User: The target is a phosphotyrosine protein phosphatase I domain-containing protein from Acidobacteriota.

Target sequence: MTARILFVCTGNSVRSQMAEGLARALAAPGVEVASAGTHPAGVNPLALEAMRDRGIDISAQRSKRVEDLPGEFDYVITLCDDAAQNCPTLPARRARLHWSVVDPGSAAGDEHTRRQFFHQIRDDIERRLREWLGREGLLGNAR

Starting antibody Fv, numbered sequentially along each chain: VH: QVQLVQSGAEVKKPGASVKVSCKAFGYTFTDYPIHWVRQAPGQGLEWVGWISPYRGKTNYAQKFQGRVTMTRDTSISTAYMELSRLRSDDTAVYYCARESWSYELFDIWGQGTMVTVSS VL: DIQMTQSPSSVSASVGDRVTIACRASESIYNYVNWYQQRPGKAPQLLIYAADHLASGVPSRFSGSGSGTDFTLTINSLQPEDFATYYCQQDKSVLLTFGGGTKLEIK

Predicted structure:
């Protein structure tokens, strides 16, 4: 099964970066994954850490603007309300989806509390991805 | 096999235009941007611009604004770069290159097209 | 435009030597730096991306490092096939730029 999947959030710093990394790790061969933002702000170091703790290296991933992306996507998944409103012109051949995911980058608290929150959001995104990729027949063979 | 194949060498006079083609094989042409990079004899690489084949969106280096036009024909998986009002310092090899989705920017390059501008 | 300043412009070295090539950006570009190798008469080939990730099929004697504005390419134990010209390139901006190149010549 082939598909091209785009994850979008405002900054392309945390949620969409983690979603890209998780989807790439979980998806079947032939599934291509990208992410972008409406106002890209660089990849957040706590996102890099949370993903590394999950065993996934996203340090090569880019923070980039939606309108600079090429090609068609089969699925466009927005991860915050602002991105859903500000990304209407990008076509999706199969579906546009919206997953309202809390932005851990704006969380208050000490460093330990913020790290835990990044892990919680990462795990929430992973759970959604496994369920959705499974329904679409795009989940890879984890065994 | 994934590859980019460019049109043959061109010799032009100052003031003329040249149009170089870049045909894609072995992948879905509309999914990947095409960049153009030139190299004058004995000189370094110079980025000219890029085109997104899906929508035809372009961005050009400031130096080439007003003289370069990048187009494509999706029915034959081919990108084009046209450079007008040629000068002798436009003499260069012109490469097309594909932008990768796997973070390996410019993973596939064409063989290059020599454009010679001489009086 | 983001300017990429590469040094040295050329270097002479022997097989087995260690060579380091530097690249400086005019502003912070995070780790959005790629390195290319170009042999005479050939198209460039991607060597390193994201400052320090080896492209597929590239020997482990090549390495990259740096972030922000200062980047290096290191070649350990030079081989005859490594005598080529090397370019750094930034992709933080949609307006891409290359360094001026470093020609690596056999001594």

Advisor: All structures and binding changes here are computational predictions, not experimental observations.

User: The first round makes VL Y49→M and VL H53→Y. Both original residues rest on target A60, and the histidine also hydrogen-bonds to target D57 and S59. True or false: the antibody is predicted to bind less well than the starting design.

Advisor: True, predicted binding is weaker. No reliable bound structure emerges, so the new contacts are unknown. Losing the histidine's hydrogen bonds may matter, but either mutation could be responsible.

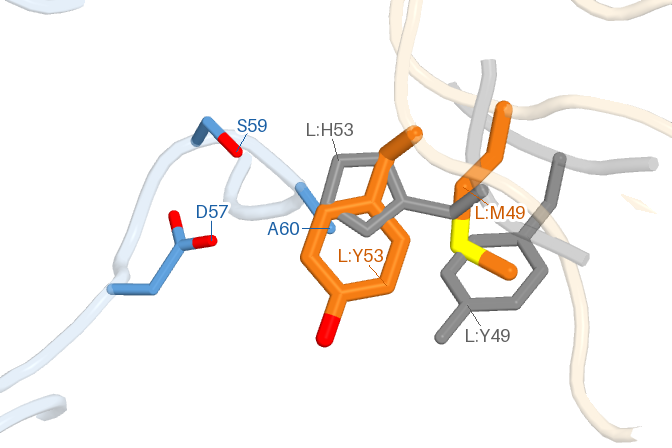
VL Y49→M and H53→Y beside target D57, S59 and A60, with old side chains gray, new ones orange and target residues blue. The close-ups each come from a single predicted structure, whose polar contacts are dashed; the text follows the consensus of the predictions, so the two can differ.

User: Next come VH S52→T and VL N31→T. The serine grazes target P70 and G71, while the asparagine hydrogen-bonds to the backbone of target S59. Does this variant retain less predicted affinity than the start?

Advisor: Yes, it retains less, and its placement is uncertain. Threonine branches close to the backbone, so it might crowd the first site or fail to reach its partner at the second.

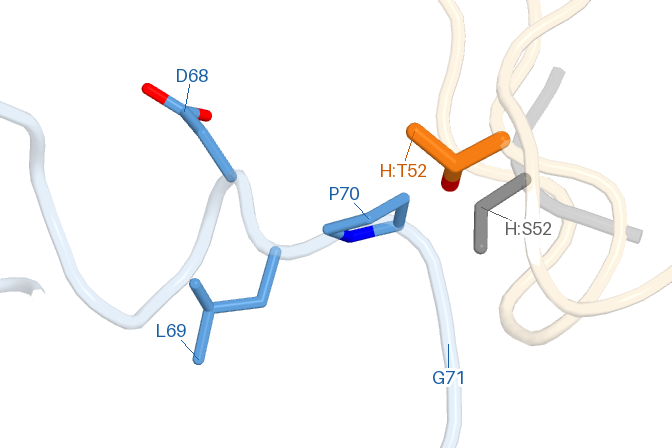
VH S52→T beside target D68, L69, P70 and G71.

User: VL N34→D changes a residue that brushes target R62, and VL H53→M replaces the histidine bonded to target D57 and S59. Does the modelled antibody become less sticky?

Advisor: Yes, it is predicted to be less sticky than the start, which remains the best design so far. No dependable pose shows why. Methionine cannot reproduce the histidine's polar bonds, though the added negative charge could also contribute.

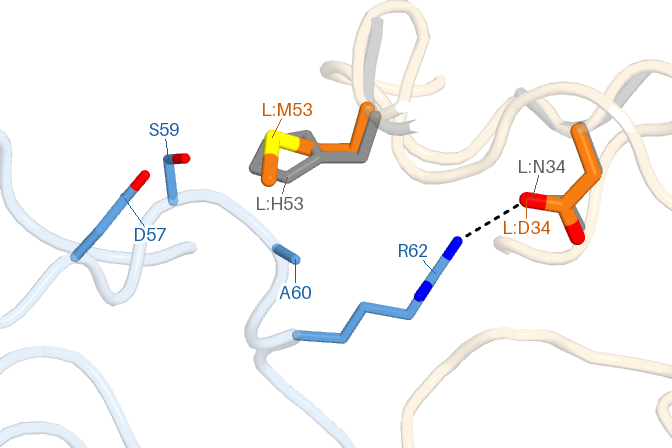
VL N34→D and H53→M beside target D57, S59, A60 and R62.

User: Now take VH Y54→S with VH R55→M. The tyrosine lies against target G71, E72 and P91 and hydrogen-bonds to that glutamate; the arginine skims target T89 and P91. True or false: this variant is expected to outperform the start.

Advisor: False, it is expected to underperform. Its contacts cannot be assigned reliably. Removing a broad ring and a positive charge near an acidic target loop could each be costly.

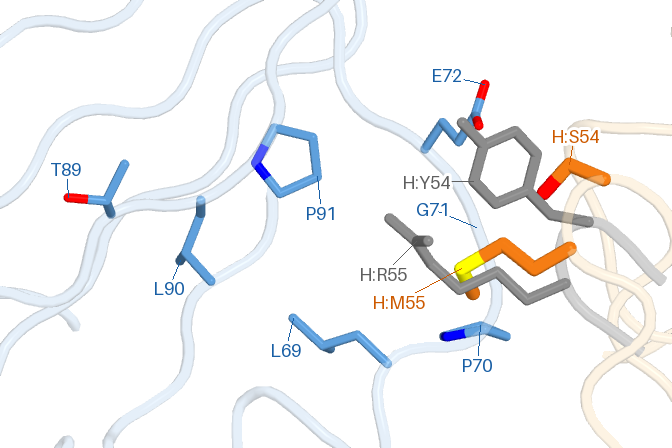
VH Y54→S and R55→M beside target G71, E72, T89 and P91.

User: VL Y32 packs against target R62 and hydrogen-bonds to the backbone of target S63. Statement: VL Y32→N would impair predicted recognition. True?

Advisor: True, predicted recognition falls far below that of the start, and no trustworthy pose results. An aromatic ring offers arginine a broad surface to lie on, which the small asparagine probably cannot replace.

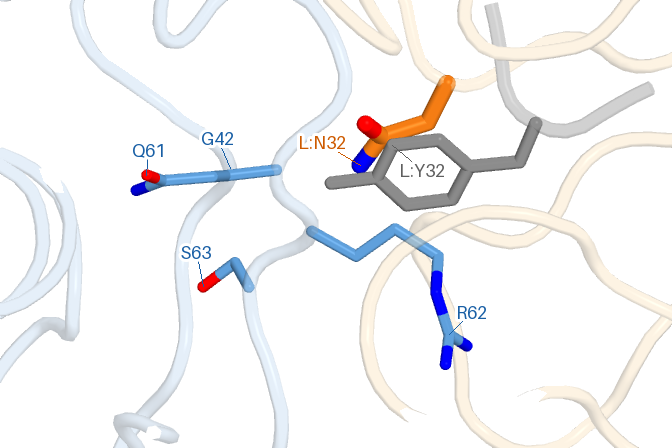
VL Y32→N beside target Q61, R62 and S63.

User: VH P33 sits against target P70. Determine whether VH P33→S retains, exceeds or falls short of the start's computed binding.

Advisor: It exceeds it in the prediction and becomes the best design so far. The serine only grazes target P70, while VH Y103 gains packing against target R62. Replacing the rigid proline may let the binding loops settle more favorably.

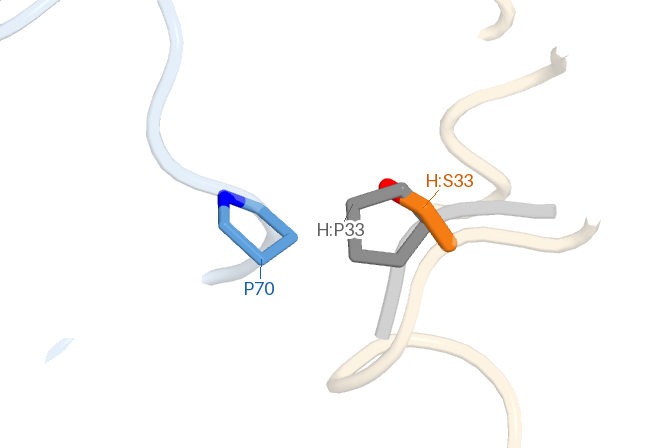
VH P33→S beside target P70.

User: On that background, VL H53→Q replaces the histidine that bonds to target D57 and S59 and rests on target A60. True or false: the antibody is no longer predicted to bind as well.

Advisor: True, it is predicted to bind far less well, without a convincing pose. This time the histidine is changed alone. Glutamine can also form hydrogen bonds, so the ring's shape and bonding geometry probably matter beyond simple polarity.

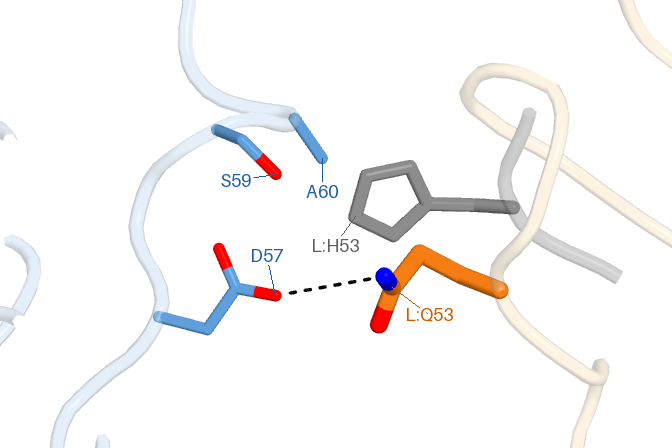
VL H53→Q beside target D57, S59 and A60.

User: The next round pairs VH D31→W with VL A50→F. The aspartate forms a salt bridge with target R4, and the alanine nestles against target A60. Does the variant retain less predicted affinity than the best design so far?

Advisor: Yes, far less, and its position on the target is unresolved. Both mutations put large rings where small residues already meet the target, so crowding at either site is plausible.

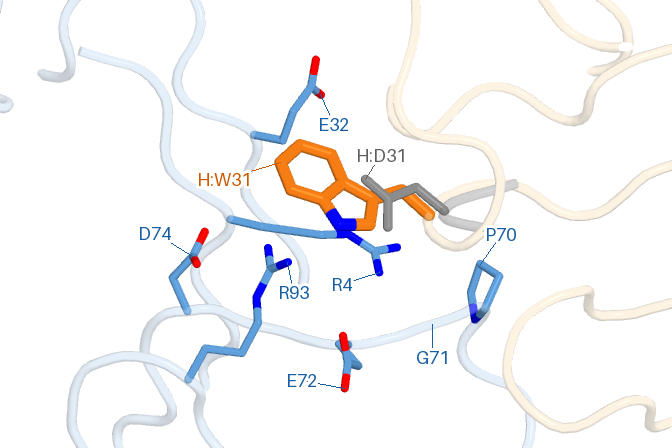
VH D31→W beside target R4, E32 and E72.

User: Consider VH Y54→H with VH Y103→F. The first tyrosine contacts target G71 and E72. The second hydrogen-bonds to target E20 and K64 and lies along target A60, Q61 and R62. Does the modelled antibody become less sticky?

Advisor: Yes, it is predicted to be less sticky. The histidine keeps both contacts, including a hydrogen bond to target E72, while the phenylalanine keeps only target A60. The visible losses are at VH position 103, but that does not establish which mutation causes the decline.

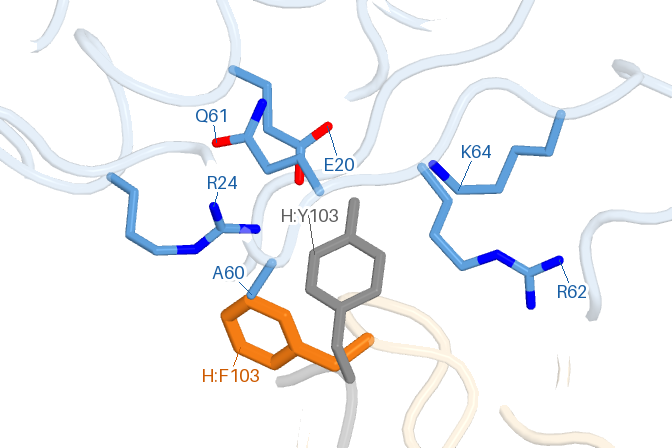
VH Y103→F beside target E20, A60, Q61, R62 and K64.

User: VH Y103→R alone replaces that same tyrosine, with its bonds to target E20 and K64. True or false: it is expected to outperform the best design so far.

Advisor: False, it is expected to underperform. The arginine hydrogen-bonds to the backbone of target A60, and target R62 switches its salt bridge from VL D91 to VH E104. Extra positive charge may be unwelcome near target R24, R62 and K64.

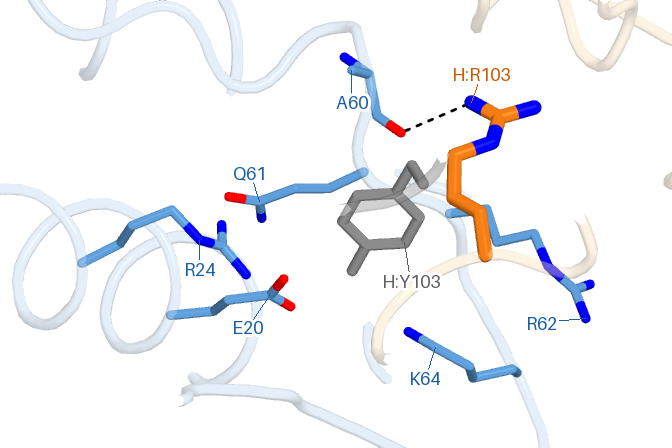
VH Y103→R beside target R24, A60, R62 and K64.

User: In the best design so far, VH R55 hydrogen-bonds to the backbone of target L69. Statement: VH R55→G would impair predicted recognition. True?

Advisor: True, the predicted impairment is large, and no reliable complex emerges. Glycine has no side chain to reach the target and may also make the antibody loop too flexible. VH P33→S remains the only mutation carried forward.

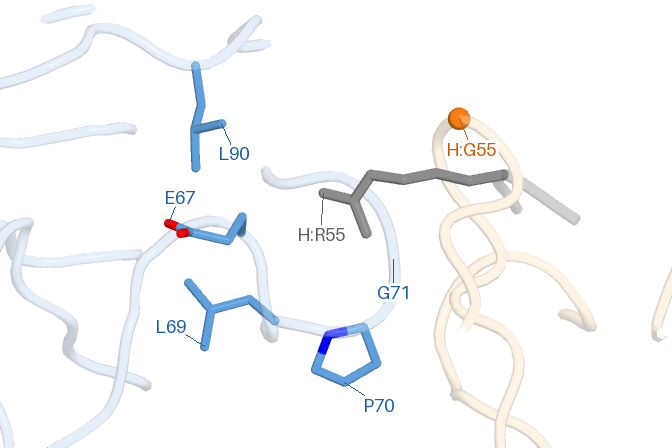
VH R55→G beside target E67, L69 and P70.

User: Now come VH D31→N and VH W101→F. The aspartate pairs with target R4, and the tryptophan covers target R4, E32, A34, P70 and F73. Determine whether computed binding retains, exceeds or falls short of its best level so far.

Advisor: Computed binding exceeds it, and both mutations are kept. The asparagine still touches target R4, without the salt bridge. The phenylalanine keeps the tryptophan's partners except target P70, and VH Y103 gains packing against target E20. A smaller ring may fit these target strands better, though neither mutation can be credited alone.

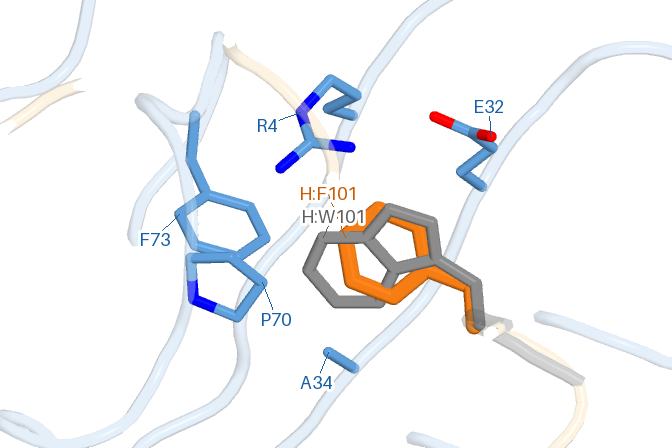
VH W101→F beside target R4, E32, A34, P70 and F73.

User: VH S52 makes only glancing contact with target P70 and G71. True or false: with VH S52→N, predicted binding drops below that of the best design so far.

Advisor: False, predicted binding improves, and the mutation stays. The asparagine hydrogen-bonds to the backbone of target D68 and packs against target P70. Elsewhere, VH T30 gains a backbone-to-backbone bond with target G71, VH Y54 meets target P70, and VL N31 bonds to target R62. The longer amide probably spans a gap that serine cannot.

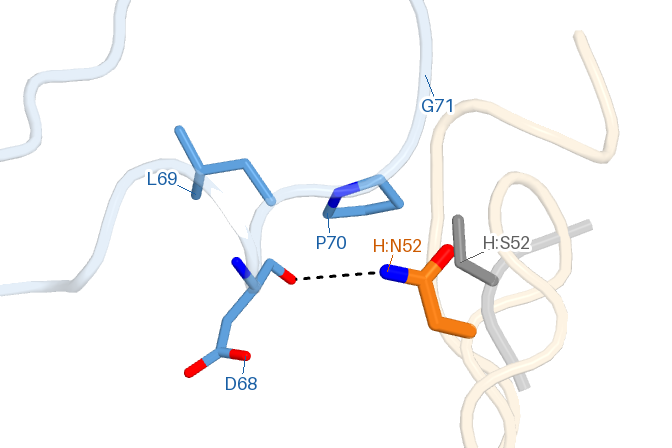
VH S52→N beside target D68, L69, P70 and G71.

User: VH Y103 now bonds to target E20 and K64 and also lies against target A60, Q61 and R62. Does VH Y103→A retain less predicted affinity?

Advisor: No, predicted affinity is about the same, although the tyrosine version remains the best design so far. The alanine scarcely reaches target A60, and VL N31 loses its bond to target R62. The contacts do not explain this tie, which suggests that a well-connected residue can contribute little overall.

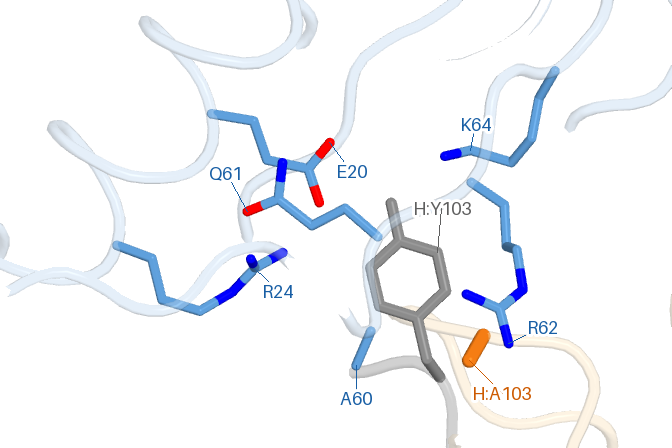
VH Y103→A beside target E20, A60, Q61, R62 and K64.

User: Take VH Y32→H with VH S33→K. The tyrosine hydrogen-bonds to target E32, and the serine brushes target P70. Does the modelled antibody become less sticky?

Advisor: No, it is predicted to become stickier, and both mutations are kept. The histidine only skims target P70, while the lysine lies against target D68. VH N52 gains a bond to the backbone of target L69, and VH E104 packs against target K64. Lysine plausibly suits the acidic neighborhood, but its effect cannot be separated from the histidine's.

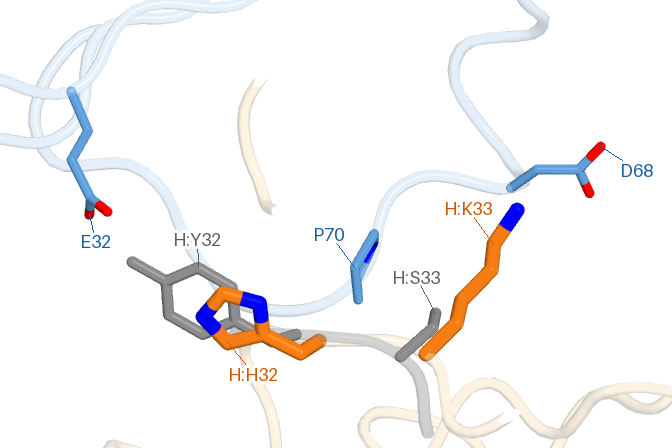
VH Y32→H and S33→K beside target E32, D68 and P70.

User: Which design is best overall?

Advisor: It carries VH D31→N, Y32→H, P33→K, S52→N and W101→F, with VL unchanged. It is predicted to bind far better than the start, with a confidently modelled interface.

Its sequence: VH: QVQLVQSGAEVKKPGASVKVSCKAFGYTFTNHKIHWVRQAPGQGLEWVGWINPYRGKTNYAQKFQGRVTMTRDTSISTAYMELSRLRSDDTAVYYCARESFSYELFDIWGQGTMVTVSS VL: DIQMTQSPSSVSASVGDRVTIACRASESIYNYVNWYQQRPGKAPQLLIYAADHLASGVPSRFSGSGSGTDFTLTINSLQPEDFATYYCQQDKSVLLTFGGGTKLEIK

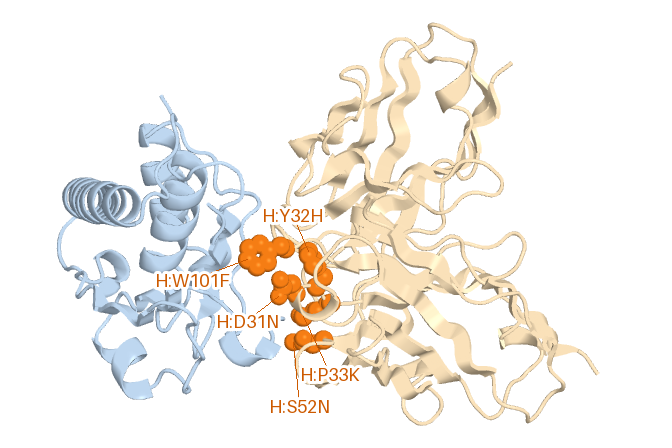
The whole final complex, with the target pale blue, the antibody pale orange and side chains that differ from the start as orange spheres.

User: What does this target want from a binder?

Advisor: Along the target loop from D68 to E72, the predictions favor an amide at VH N52 to bond with the backbone, a ring at VH Y54, and arginine over glycine at VH position 55. The best design also places the positive VH K33 and K57 by target D68, and the compact aromatic VH F101 over target R4, E32, A34 and F73.

Along the target stretch from D57 to R62, they favor keeping the polar ring of VL H53 and the aromatic VL Y32. They disfavor amides at those two positions, large rings placed together at VH position 31 and VL position 50, and arginine at VH position 103, where alanine is tolerated.